The target was a cyanophage baseplate Pam3 plug gp18 domain-containing protein from Pseudomonadota, possibly one domain of a longer chain. Its binding site combined loops bearing charged and aromatic side chains, nonpolar residues on the strands, and both ends of the chain.

Target sequence: MKIIPISATPSQVFSIVLGTQNCTIKVYQKSTGTFLDLALAGTPLLTGVLCQDRVRLVRQAYLGFSGDLAFMDTQGFDVPQYQGLGSRWQLMYLEPSDL

Starting minibinder, 84 residues: SPEAERIASKMSREKLEALLKFAEEAKRKNPGISMEKLARMGSKKFPKEGSFLPMELLSEFARQGRSVDEFIELVKAALEEVDQ

The binder approached mainly through its third and fourth helices, which faced the target's Met1, the loop from Asp53 to Arg56, and Phe77. Each design was made from the best so far, the incumbent, and compared with it. All structures and binding outcomes here came from prediction, and none was measured.

The first design, Ser59Asp, changed a serine in binder helix 4 that rested against the target's Arg54 and Phe77. Once the substitution was made, the predicted interaction was severely undermined. No reliable bound arrangement emerged. Aspartate may have brought too much bulk or charge to a close-fitting spot.

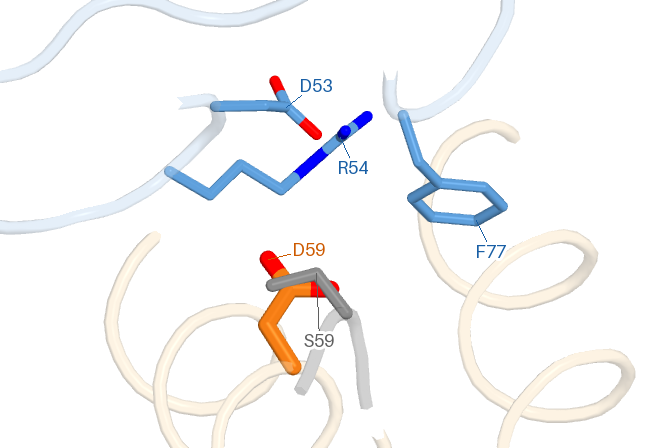
Ser59Asp, with the old side chain in gray, the new one in orange, and target residues Asp53, Arg54 and Phe77 in blue. These views use one predicted model apiece and draw its polar contacts as dashes; the text follows the consensus of the predictions, so the two can differ.

Gly50Pro altered a binder loop residue that only grazed the target's Ser97 and Asp98. Predicted binding suffered, and the binder could not be placed with confidence. Proline restricts the backbone far more than glycine does, so it may have distorted the loop leading into helix 4.

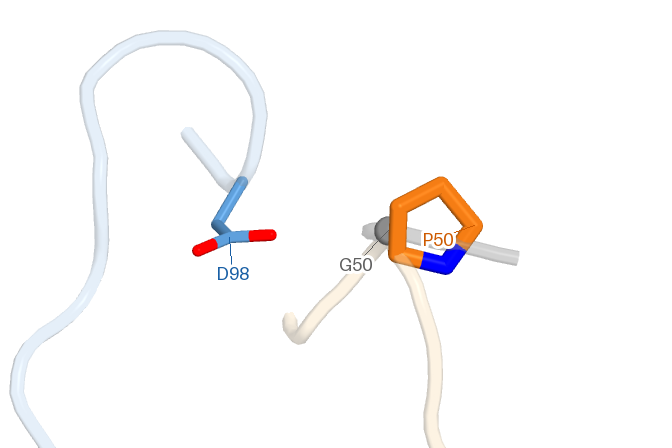
Gly50Pro beside the target's Asp98.

Arg40Pro replaced an arginine in binder helix 3 that hydrogen-bonded to the backbone of the target's Gln75 and lay against its Phe77. In the prediction, this appeared to compromise binding. The complex was left uncertain, plausibly because proline both removed those side-chain contacts and disturbed the helix.

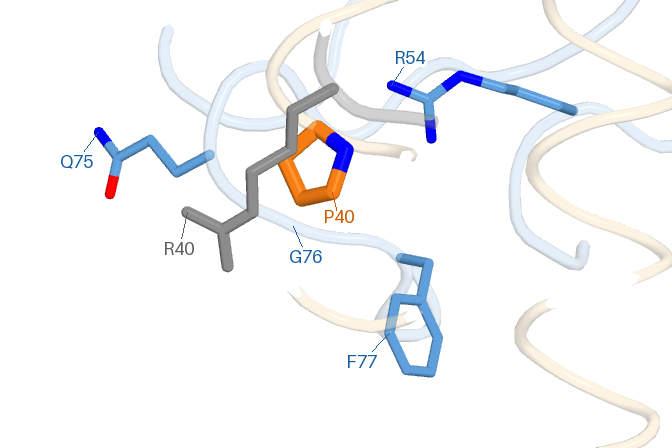
Arg40Pro with target residues Arg54, Gln75, Gly76 and Phe77.

Gly50Lys put a positive charge in place of the binder glycine that brushed the target's Ser97 and Asp98. Relative to the incumbent, this design was expected to bind worse. Lysine might in principle have paired with that aspartate, but there was no dependable structure, and so no contacts to explain the result.

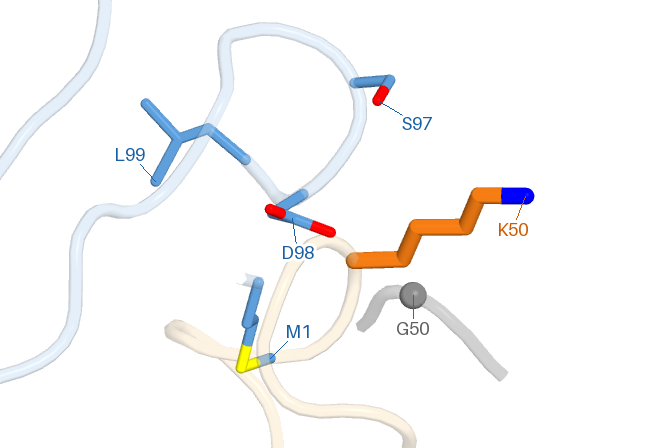
Gly50Lys laid onto the earlier design's pose, with target residues Met1, Ser97, Asp98 and Leu99.

Gly50Arg tried another positive side chain at the same position, by the target's Ser97 and Asp98. It made essentially no difference to computed binding and was not kept. The arginine formed salt bridges with the target's Glu95 and Asp98, while binder Met55 lost its packing against the target's Arg54 and Met72. The gain and the loss may have cancelled.

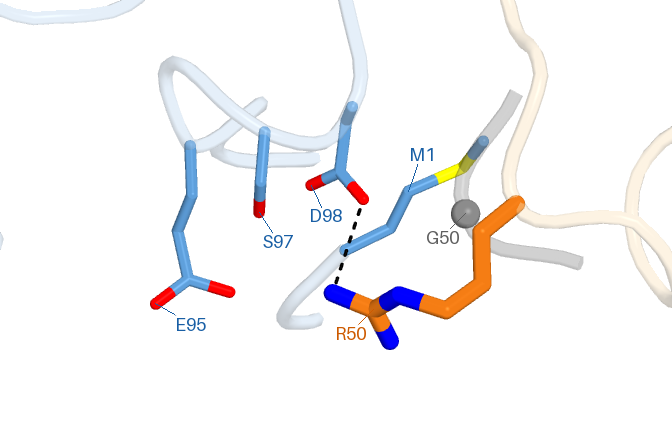
Gly50Arg with target residues Met1, Glu95, Ser97 and Asp98.

Glu56Asp shortened a glutamate in binder helix 4 that held the target's Arg56 through a salt bridge and a hydrogen bond to its backbone. Modelling suggested that this greatly loosened binding, and it gave no trustworthy placement. Since the charge was unchanged, the likely problem was reach, aspartate being one methylene group shorter.

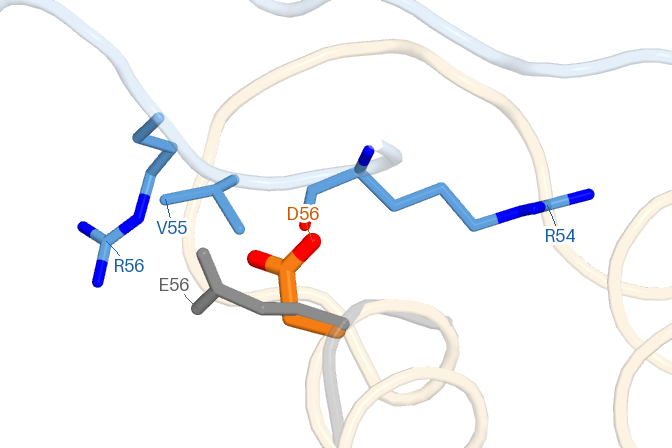
Glu56Asp overlaid on the earlier design's pose, with target residues Arg54, Val55 and Arg56.

Ser51Met enlarged a binder loop residue in faint contact with the target's Met1 and Asp98. With the substitution made, the predicted interaction stayed about as it was, and the incumbent stood. Methionine merely skimmed the same residues, suggesting that its extra nonpolar surface found little to cover.

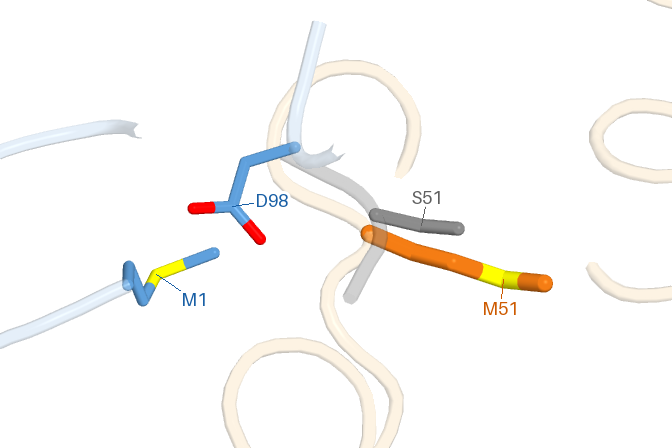
Ser51Met near the target's Met1 and Asp98.

Ser43Ala removed a hydroxyl from binder helix 3 that hydrogen-bonded to the target's Arg54. Computed binding suffered, and the binder's position became unclear. Alanine generally suits a helix, so the missing hydrogen bond was a likelier cause than damage to the fold.

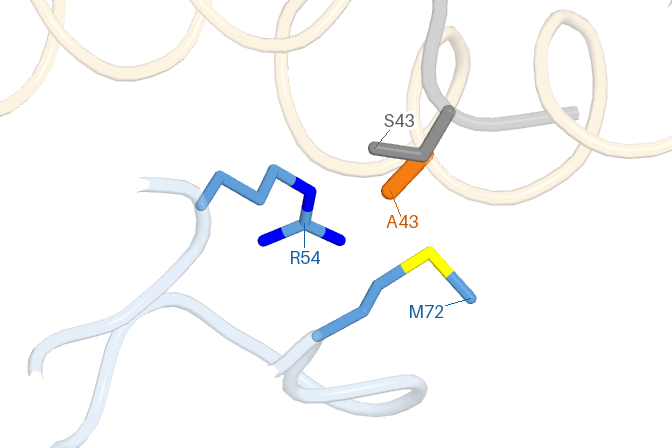
Ser43Ala with the target's Arg54 and Met72.

Arg63Asn changed an arginine in binder helix 4 that formed a salt bridge with the target's Asp53 and hydrogen-bonded to its backbone. This appeared to compromise predicted binding badly. No well-defined complex resulted. Asparagine lacked the charge for the salt bridge and was probably too short to reach the backbone.

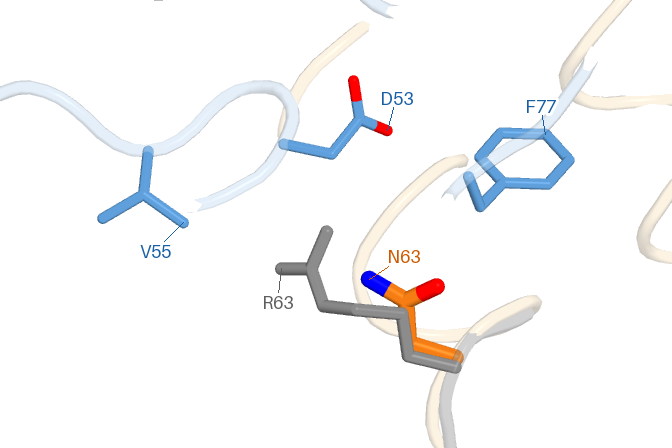
Arg63Asn with target residues Asp53, Val55 and Phe77.

Phe52Lys replaced a ring in binder helix 4 that nestled among the target's Met1, Arg54, Arg56, Ala70, Met92 and Leu94. The residue also shared a backbone hydrogen bond with the target's Asp98. Against the incumbent, the design was predicted to bind far worse, with no convincing docked structure. Lysine presumably filled this largely nonpolar pocket poorly and brought positive charge close to its arginines.

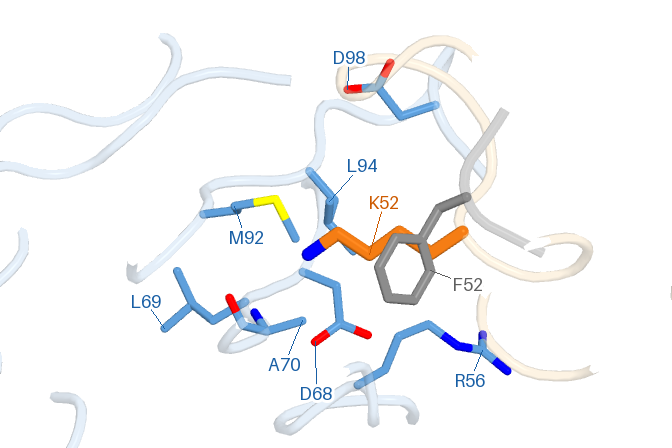
Phe52Lys laid onto the earlier design's pose, with target residues including Arg56, Ala70, Met92 and Leu94.

Phe46Met exchanged a ring in binder helix 3 that had only glancing contact with the target's Met1. The substitution sharply impaired modelled binding and left the arrangement unresolved. So slight a contact did not explain the loss, though the ring may have supported the binder's own fold.

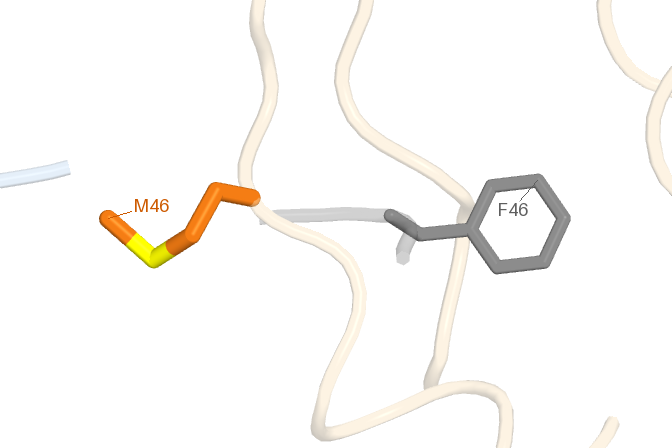
Phe46Met overlaid on the earlier design's pose, with no target residue close enough to be drawn.

Ser59Trp put a large aromatic side chain where the binder's serine met the target's Arg54 and Phe77. The calculation suggested much looser binding than the incumbent's and yielded no credible complex. With both aspartate and tryptophan faring badly, limited room at this position was a reasonable inference.

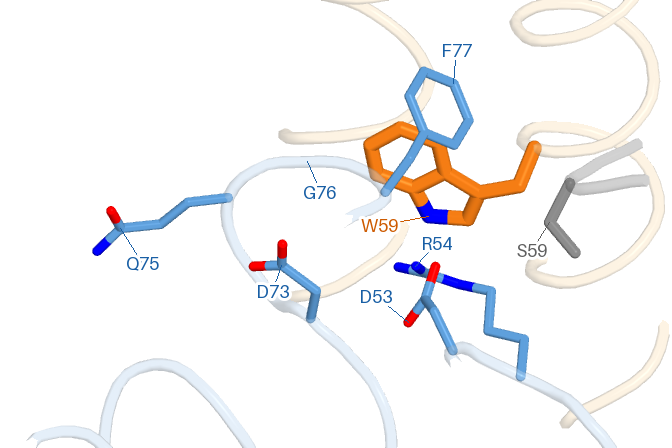
Ser59Trp with target residues including Asp53, Arg54, Asp73 and Phe77.

Ser43Asn swapped the binder hydroxyl that bonded to the target's Arg54 for an amide. Once it was made, the predicted interaction was weakened and its geometry became uncertain. Neither alanine nor a larger polar group had stood in for serine, suggesting that both its small size and its hydrogen bond mattered.

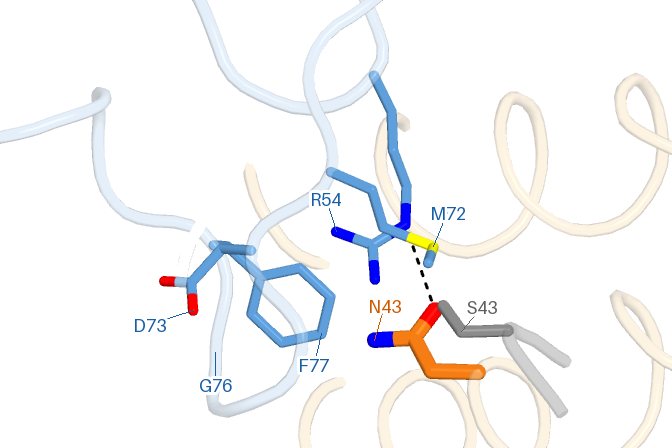
Ser43Asn with target residues including Arg54, Met72 and Phe77.

Lys10Glu, still made on the starting design, reversed the charge of a residue in binder helix 1 that had no consistent contact with the target. Predicted binding improved greatly, and this design became the incumbent. Glu10 formed salt bridges with the target's Arg56 and Arg59. Binder Glu56 also gained one with the target's Arg59, while binder Arg63 lost its bridge to the target's Asp53. The substitution probably turned repulsion from a positive patch into attraction.

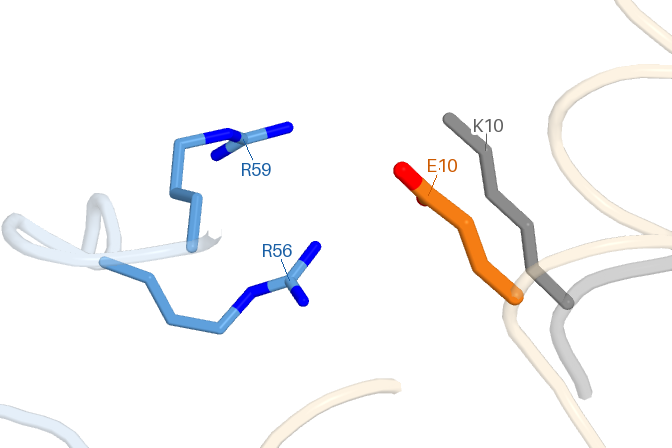
Lys10Glu with the target's Arg56 and Arg59.

Ala62Val enlarged a residue in binder helix 4 that, in the new incumbent, only brushed the target's Phe77. It appeared to boost computed binding substantially and was carried forward with Glu10. Valine packed against the ring, probably burying more nonpolar surface. Other shifts may have contributed: binder Glu3 paired with target Arg59, and binder Ser59 traded contact with target Phe77 for a hydrogen bond to the backbone of target Asp53. Binder Met55 moved its packing from the target's Arg54 and Met72 to its Met1.

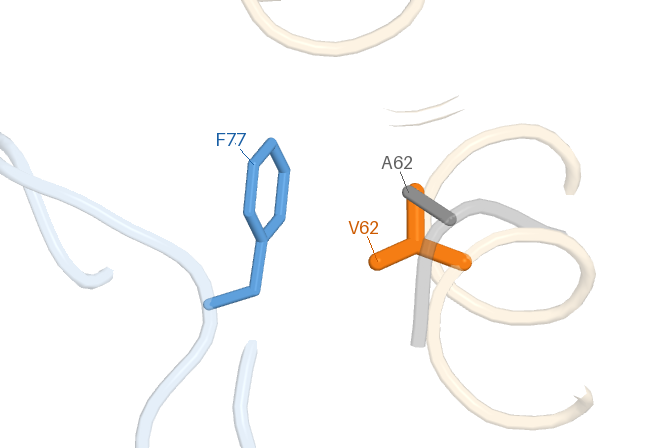
Ala62Val beside the target's Phe77.

Pro47Met replaced a proline in binder helix 3 that scarcely reached the target's Met1 in the incumbent. This design was expected to bind better and took over as incumbent. The methionine lay against the target's Met1, Met72 and Met92, and binder Phe52 gained contact with the target's Leu99. A long, flexible, nonpolar side chain likely fitted this methionine cluster better than the compact proline had.

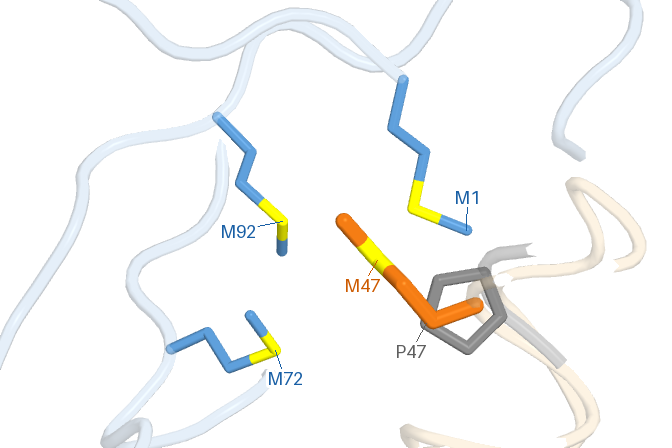
Pro47Met with target residues Met1, Met72 and Met92.

Glu56Leu put a nonpolar residue in place of the binder glutamate, which now packed against the target's Val55 and Arg56 while keeping its salt bridge and hydrogen bond to the latter. The modelled complex suggested far looser binding, and the substitution was dropped. Leucine only grazed the target's Arg54, and binder Glu3 and Glu10 lost their salt bridges too. Binder Met55 and Ser59 regained contact with target Met72 and Phe77, respectively, and binder Arg6 no longer sat near the like-charged target Arg59, but these changes did not compensate. Taken with Glu56Asp, this implied that the position needed both charge and length.

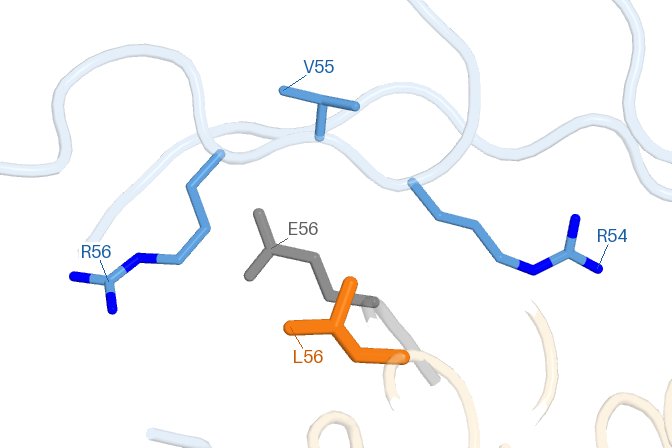
Glu56Leu with target residues Arg54, Val55 and Arg56.

The best design overall carried Lys10Glu, Pro47Met and Ala62Val. It was predicted to bind far better than the start, and its interface was modelled with confidence.

Final sequence: SPEAERIASEMSREKLEALLKFAEEAKRKNPGISMEKLARMGSKKFMKEGSFLPMELLSEFVRQGRSVDEFIELVKAALEEVDQ

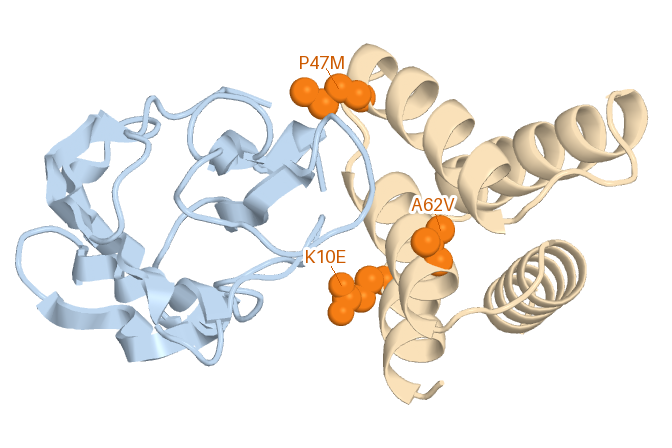
The whole final complex, with the target in pale blue, the binder in pale orange, and the side chains that differ from the start as orange spheres.

The predictions favored a binder that met the target's nonpolar surfaces with fitted side chains: Phe52 in the pocket around target Ala70, Met92 and Leu94, Met47 on the target's methionine cluster, and Val62 against target Phe77, alongside binder Ala39 and Arg40. They also favored negative charge facing the target's Arg56 and Arg59, supplied by glutamates at binder positions 3, 10 and 56. Beside the target's Asp53 and Arg54, they preferred small hydrogen-bonding serines at binder positions 43 and 59 and a long arginine at 63.

The changes they disfavored in the binder were a charge in place of Phe52, a shorter or nonpolar residue at 56, larger side chains at either serine, and proline at 40 or 50. Phe46 was worth retaining despite its slight contact with the target. No substitution tried at binder loop positions 50 and 51 improved predicted binding, even when new salt bridges formed.